How does a small helical protein grip a surface that is part greasy, part charged? The site on this target, a gamma-glutamylcyclotransferase family protein from Hyphomicrobiales, mixes strands and loops, with hydrophobic side chains lying among acidic and basic ones. A binder has to cover the former without stranding the latter.

The target sequence: MHLVFAFGTLKRGFALHDRGLGGARFLGACRIVKRMPMLVAGPWFAPMMLDRPGEGFRVKGELYQVDDARLLVLDRLESVGEPGNFRIVLDVELVGAGELRRAFAFVKAPELAKPAHSGYLEDYQDRRFVPPERR

The starting design, a 91-residue minibinder: SKTDKLMKEIEKYLGVIPEEIQKKIEEVKKIKDLSEKVKLLKKVMGGLYEELKKRVDSSNEEIEEFEELRRLVTAYLFEVMREEAEEEARQ

Predicted starting complex, target first:
Amino acid sequence: MHLVFAFGTLKRGFALHDRGLGGARFLGACRIVKRMPMLVAGPWFAPMMLDRPGEGFRVKGELYQVDDARLLVLDRLESVGEPGNFRIVLDVELVGAGELRRAFAFVKAPELAKPAHSGYLEDYQDRRFVPPERR
Amino acid sequence: SKTDKLMKEIEKYLGVIPEEIQKKIEEVKKIKDLSEKVKLLKKVMGGLYEELKKRVDSSNEEIEEFEELRRLVTAYLFEVMREEAEEEARQ
Repeated sequence: MHLVFAFGTLKRGFALHDRGLGGARFLGACRIVKRMPMLVAGPWFAPMMLDRPGEGFRVKGELYQVDDARLLVLDRLESVGEPGNFRIVLDVELVGAGELRRAFAFVKAPELAKPAHSGYLEDYQDRRFVPPERR
Repeated sequence: SKTDKLMKEIEKYLGVIPEEIQKKIEEVKKIKDLSEKVKLLKKVMGGLYEELKKRVDSSNEEIEEFEELRRLVTAYLFEVMREEAEEEARQ
């Protein structure tokens, strides 16, 4: 079993949640411990958390528990293996008791964040994302 | 060159990955054909993704060193891809 931090389209109520995390166990709302840049970027208005720790905000999101099979689905949805698309390990702090957990997160190389459609964000709420089937 | 500078930085962190992956990075240095260099670098990136699964319980220091290496290899890959595109534009 693995922990996954969802900050963008994988969050509940966003475009890729059902495909990626449907049926996965929700563990709570959380924030990353270290600051990271996150913004809406690219031709499809994707939320991108950039692999440049120390800038931006303690990004808000959700923590889920997934099995090995689900992690592979997430890797495909997040294009892990294409240049500049990564699954990394980071610490998150759960809302409430402040419990720290170590989780996977999906980040992108800064080179992929073009064009930018926002400044750095703490909380992804944009709704312009164009899912693959509508491109 | 920018790739030479990046490789010098990469070499500072080679000790945090398995010898098999280290050998592939050394092989990258010897490849002259940019398309083949990109192909091998993508295999290196695949190996690094598999290593991350094993490191989820490692110390914060070890994780940071691994992530810095991955960032450097990524920057190197993008620079080689940029050089490849420039070479193709010149025909």

Every structure and binding effect here comes from calculation, with nothing measured at the bench. The binder meets the target through its third and fourth helices and the loop between them. Each variant makes one or more swaps in the working design, the best binder so far, and is compared with it.

What happens with Tyr49 to Arg in helix 3 and Arg71 to Val in helix 4?

Prediction: The variant scores far below the start, and no reliable complex emerges. Tyr49 had rested against the target's Val80, Gly81 and Phe86, while Arg71 formed a salt bridge with target Asp51. Putting charge on a greasy patch could be costly, as could removing the bridge, and this pair cannot separate them.

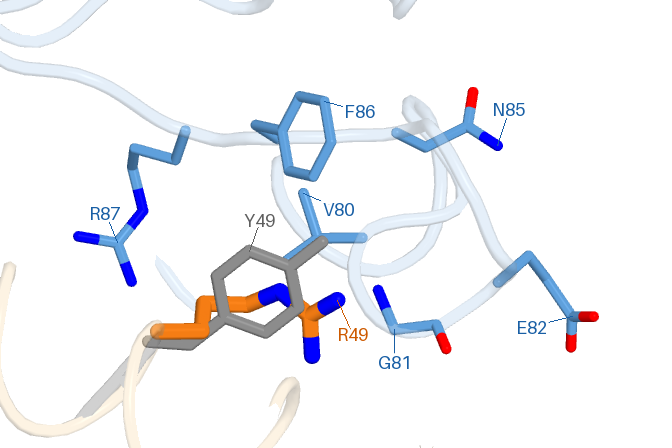
Tyr49 to Arg, overlaid on the earlier pose near target Val80, Phe86 and Arg87, with the old side chain gray, the new one orange and target residues blue. In every panel, a dashed line is a polar contact in that particular model; some don't hold up in repeat predictions, and the text doesn't count them.

How does Ile63 to Leu, early in helix 4, fare?

Prediction: It comes out ahead and becomes the working design. Ile63 leaned on target Arg102, whereas leucine only grazes Arg102 and Val89, so the contacts do not explain the gain. Leucine generally suits a helix better than isoleucine, which branches right beside the backbone, and that may be the reason.

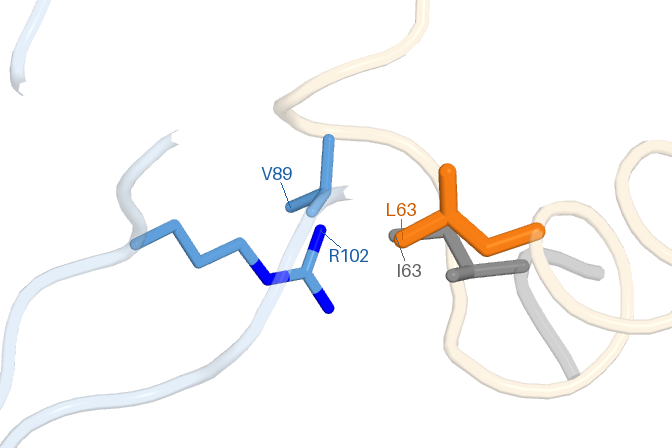
Ile63 to Leu beside target Val89 and Arg102.

What about Leu77 to Met, farther along helix 4?

Prediction: Predicted binding is sharply reduced. Methionine settles against target Pro83, which leucine only brushed, but the binder shifts. Despite new contacts elsewhere, its loop residue Val56 loses the target's Val89 and Phe104 and a backbone hydrogen bond to Arg102. A closer fit here seems to cost the grip at the other end.

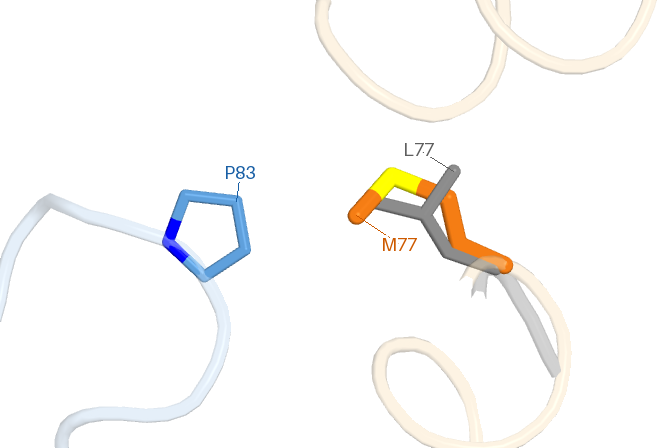
Leu77 to Met near target Pro83, with the old binder overlaid on the new pose.

How do Arg70 to Tyr and Phe78 to Arg, both in helix 4, do together?

Prediction: The calculation strongly disfavors them and finds no convincing pose. Arg70 had paired with target Asp51 and lain against Phe86, and Phe78 had touched target Pro83. Tyrosine cannot make the salt bridge, and arginine brings charge to a nonpolar contact. Either could be responsible.

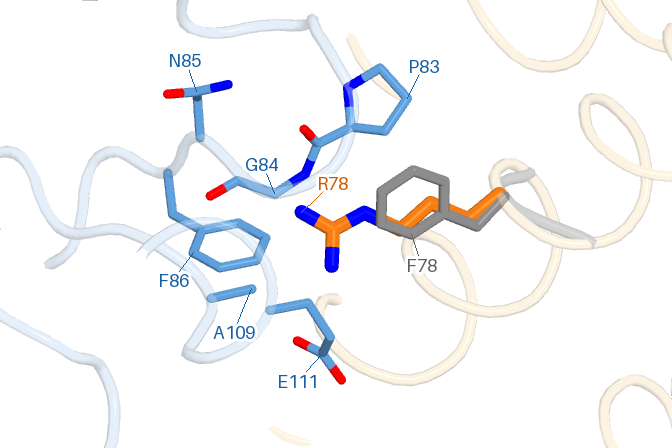
Phe78 to Arg, overlaid on the earlier pose near target Pro83, Ala109 and Glu111.

What does Tyr49 to Gln do in helix 3?

Prediction: Predicted binding is improved, and Gln49 joins Leu63 in the working design. Like the tyrosine in the preceding design, glutamine touches target Val80 and Arg87. It also hydrogen-bonds to Arg87, through both its own backbone and that of the arginine. A slim, neutral amide appears well suited to the polar backbone of this target strand.

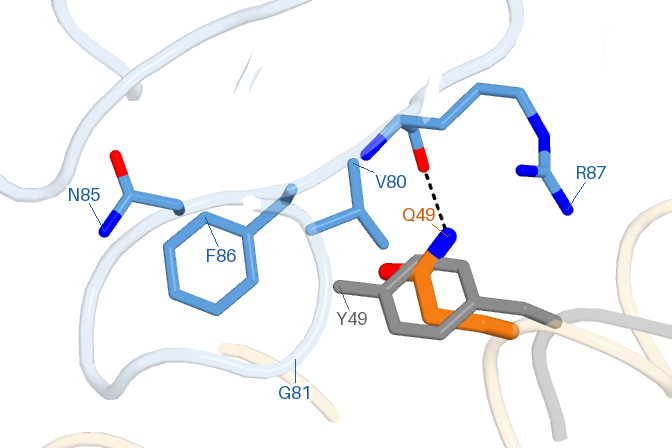
Tyr49 to Gln among target Val80, Phe86 and Arg87.

And Leu63 to Val in helix 4?

Prediction: This swap is expected to hurt badly. Valine sits more firmly on target Val89 than leucine did, yet the backbone of binder Gln49 loses its hydrogen bond to target Arg87. Valine branches as isoleucine does, so both results at position 63 fit the idea that helix geometry matters more here than direct contact.

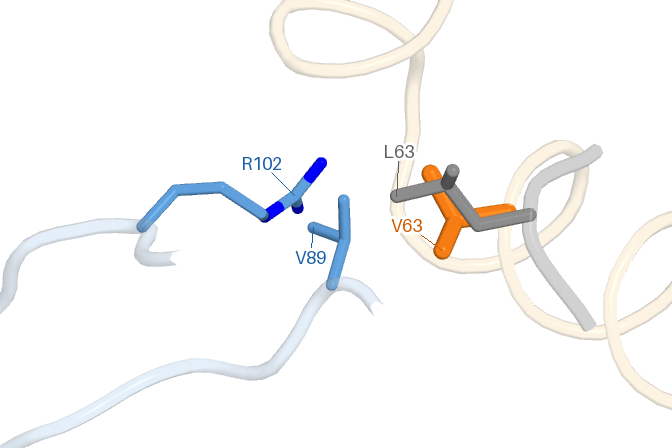
Leu63 to Val beside target Val89 and Arg102.

What comes of Thr74 to Arg, midway along helix 4?

Prediction: It falls far behind in the prediction. Arginine keeps threonine's contact with target Phe86, reaches Ala109 and adds a salt bridge to Asp51, while binder Leu77 loses target Pro83. The binder's Arg70 and Arg71 already serve Asp51, so more positive charge may simply crowd the spot.

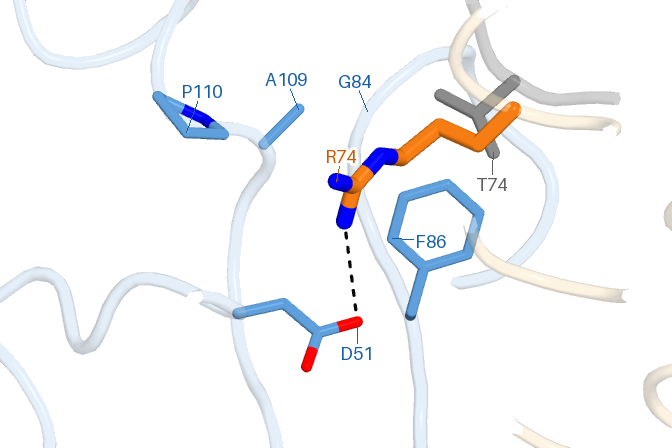
Thr74 to Arg near target Asp51, Phe86 and Ala109.

How does helix 3 take Gln49 to Ile?

Prediction: The variant scores well below the working design. Isoleucine still touches target Val80, but the packing and hydrogen bonds with Arg87 disappear. Its side chain has no polar group, which supports the view that this position needs more than greasy contact.

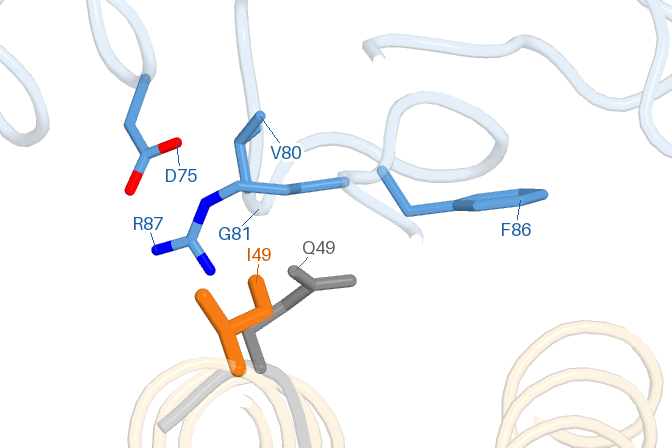
Gln49 to Ile near target Val80 and Arg87.

What is the effect of Ser58 to Gly, in the connecting loop?

Prediction: Predicted binding is reduced. The backbone hydrogen bond from this position to target Arg102 survives, but binder Gln49 loses its backbone bond to target Arg87, and binder Phe78 leaves target Ala109. Glycine allows a backbone more freedom, and a looser loop may hold the flanking helices less well.

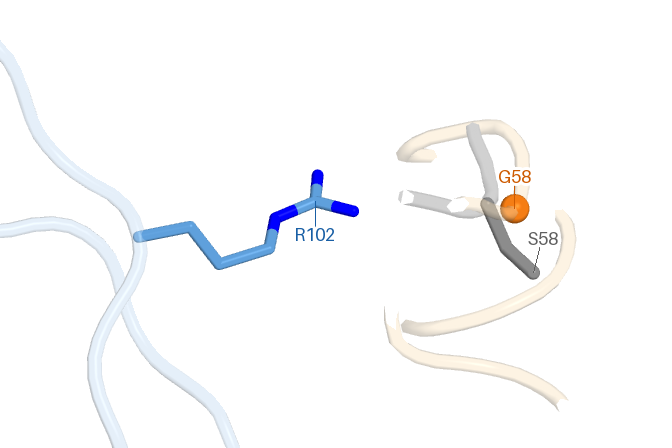
Ser58 to Gly beside target Arg102.

Where does Glu67 to Phe, in helix 4, land?

Prediction: It is heavily disfavored by the calculation. Glutamate lay against target Ile88, presumably using the nonpolar stem of its side chain, while phenylalanine finds no lasting partner. Binder Gln49, Leu52 and Phe78 each give up an interaction too. A hydrophobic neighbor evidently does not guarantee room for a ring.

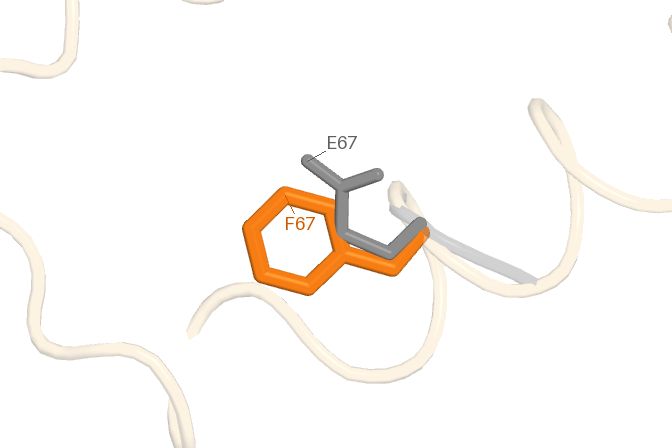
Glu67 to Phe, with the old binder overlaid on the new pose and no target residue close enough to draw.

What about Lys53 to Leu in helix 3 with Thr74 to Ile in helix 4?

Prediction: The pair comes out behind. Lys53 sat against target Arg87, positive beside positive, and leucine removes that repulsion and touches target Phe104 instead. Ile74 stays on target Phe86, as threonine did. These changes look harmless, but binder Gln49 loses its backbone bond to Arg87, and neither swap can be blamed individually.

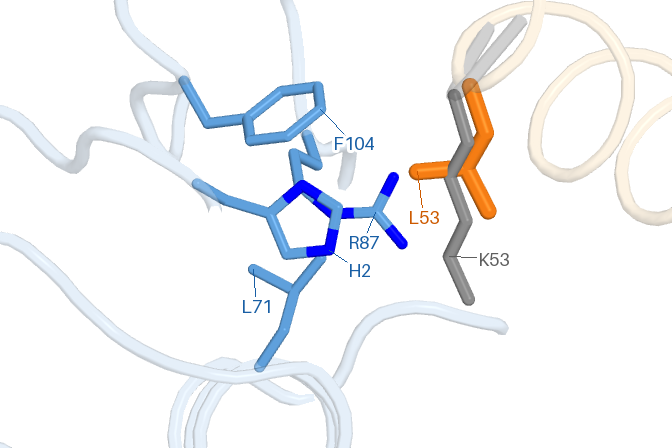
Lys53 to Leu near target Arg87 and Phe104.

How do Ser58 to Ala in the loop and Asn60 to Asp at the start of helix 4 fare?

Prediction: Together they score above the working design, and both are carried forward. Ala58 retains the backbone hydrogen bond to target Arg102. Asp60 turns asparagine's hydrogen bond with that arginine into a salt bridge, though it also lies near the target's negative Asp91. The charge pairing is a plausible source of the gain, but neither swap is tested alone.

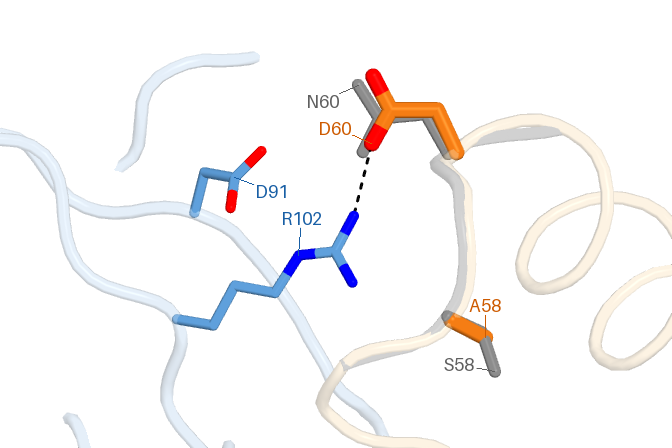
Asn60 to Asp and Ser58 to Ala near target Asp91 and Arg102.

What follows from Leu52 to Lys in helix 3 plus Glu67 to Ala in helix 4?

Prediction: They are expected to hurt severely, and the binder has no dependable placement. Leu52 had nestled among the target's Ile88, Val89 and Phe104, an unwelcoming setting for lysine's charge. Alanine, meanwhile, may be too short to replace glutamate on Ile88. Either or both could undo the fit.

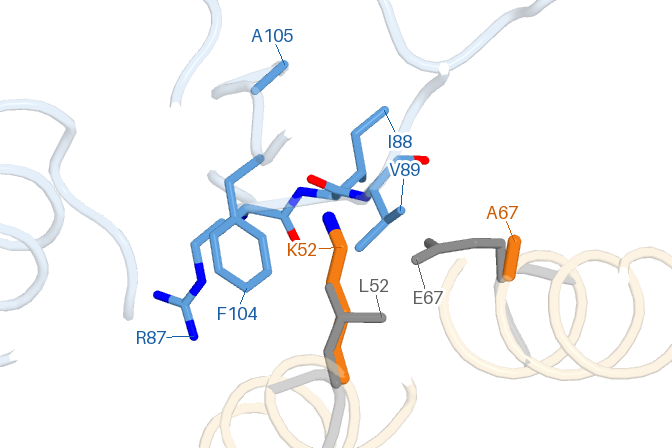
Leu52 to Lys and Glu67 to Ala, overlaid on the earlier pose near target Ile88, Val89 and Phe104.

How does helix 4 respond to Arg70 to Trp and Phe78 to Tyr?

Prediction: Predicted binding drops steeply, with no trustworthy pose to inspect. Tryptophan cannot replace the salt bridge to target Asp51. Tyrosine adds a hydroxyl to a ring that fitted against the target's Pro83, Gly84, Ala109 and Glu111. Positions 70 and 78 again change together, so their effects stay entangled.

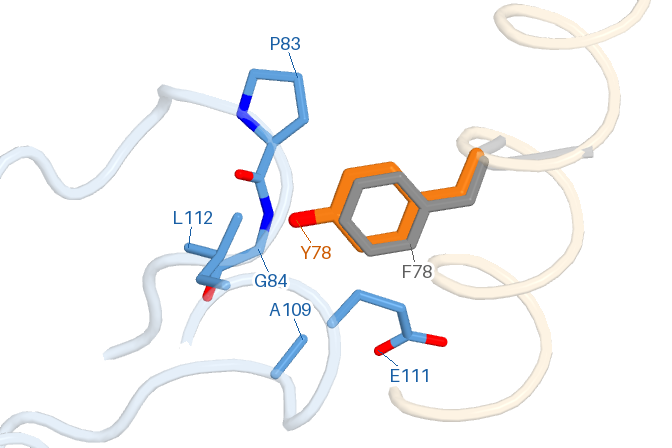
Phe78 to Tyr, overlaid on the earlier pose near target Pro83, Ala109 and Glu111.

What does Ala58 to Gly do to the loop?

Prediction: It scores below the working design. The backbone bond to target Arg102 remains, and binder Leu63 even gains contact with that arginine, so the contacts offer no explanation. Glycine now trails both serine and alanine here, consistent with a cost for loop flexibility.

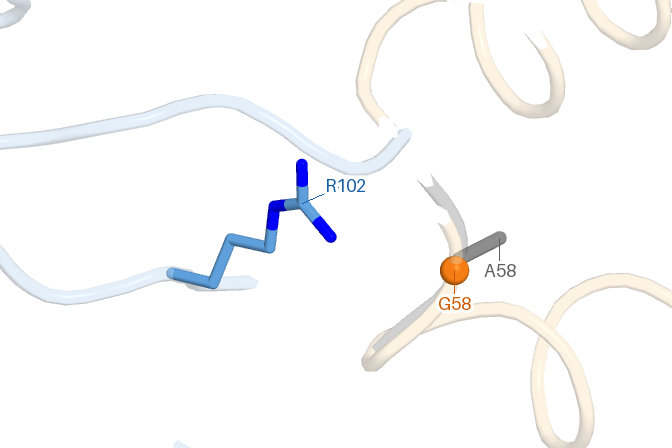
Ala58 to Gly beside target Arg102.

And Val56 to Leu in the loop, with Phe78 to Leu in helix 4?

Prediction: This variant comes out far behind. Leu56 keeps valine's interactions with target Arg102 and Phe104 and adds Val89. Leu78 holds target Pro83 and Glu111 but lets go of Gly84 and Ala109, and binder Gln49 loses its backbone bond to target Arg87. Losing the broad ring may matter, though the loop swap could contribute.

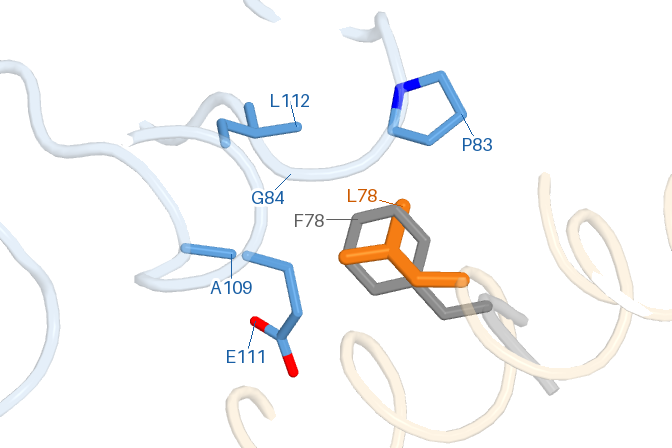
Phe78 to Leu near target Pro83, Gly84, Ala109 and Glu111.

What happens with Gln49 to Pro in helix 3 and Arg70 to Ala in helix 4?

Prediction: The pair is strongly disfavored, and no credible complex forms. Proline tends to disrupt helices and lacks the amide side chain that glutamine offered target Arg87. Alanine cannot pair with target Asp51 and offers Phe86 little surface. Both are plausible liabilities.

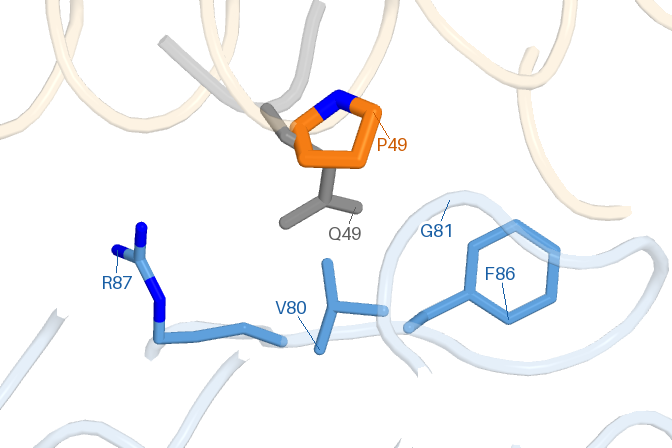
Gln49 to Pro, overlaid on the earlier pose near target Val80 and Arg87.

How does Glu67 to Leu in helix 4 fare?

Prediction: Predicted binding is greatly reduced. Leucine merely skims target Ile88 and Val89, where glutamate lay firmly on Ile88. Binder Arg70 gains a hydrogen bond to the backbone of target Arg87, but binder Gln49, Leu52 and Phe78 lose the same interactions as with phenylalanine. Glutamate may help position the helices, perhaps through its charge.

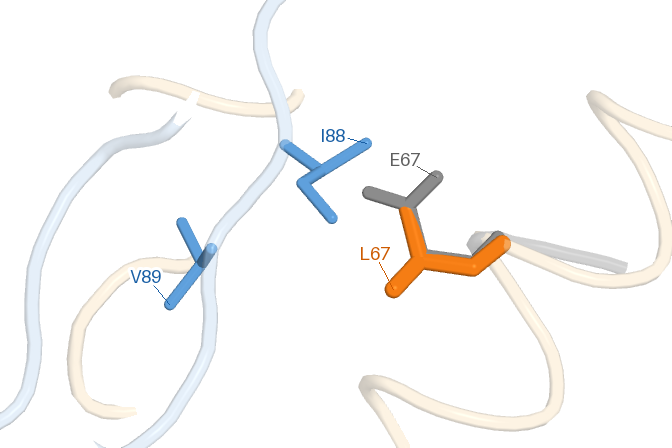
Glu67 to Leu beside target Ile88 and Val89.

The best design overall carries Tyr49 to Gln, Ser58 to Ala, Asn60 to Asp and Ile63 to Leu. It scores far above the start, and its interface is modelled with confidence.

Its sequence: SKTDKLMKEIEKYLGVIPEEIQKKIEEVKKIKDLSEKVKLLKKVMGGLQEELKKRVDASDEELEEFEELRRLVTAYLFEVMREEAEEEARQ

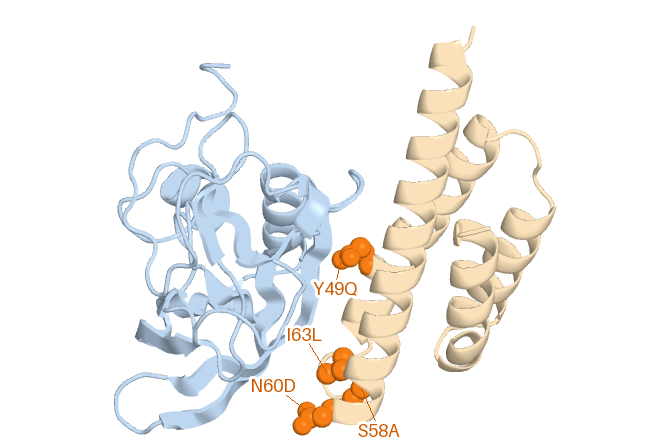
The final complex, with the target pale blue, the binder pale orange and the side chains that differ from the start as orange spheres.

The predictions favor a binder that covers this target's greasy strands and answers its polar groups precisely. In the model, binder Leu52 and Val56 cover target Phe104, with Leu52 also on Ile88 and Val89. Binder Met45 and the compact Thr74 rest on target Phe86, and Leu77, Phe78 and Met81 gather around target Pro83. The preferred polar partners are a neutral amide at binder position 49 for the backbone of target Arg87, arginines at 70 and 71 for target Asp51, and an acid at 60 for target Arg102, which the binder's loop backbone also holds. Support for Leu52, Val56, Asp60, Arg70, Arg71 and Phe78 rests on modelled contacts and combined swaps, so it is less direct.

The calculations also favor leucine over isoleucine or valine at binder position 63, and glutamate over leucine or phenylalanine at 67. They argue against glycine at 58, isoleucine at 49, arginine at 74 and methionine at 77. An added contact is expected to be a poor bargain when it disturbs the binder's hold on target Arg87 or Arg102.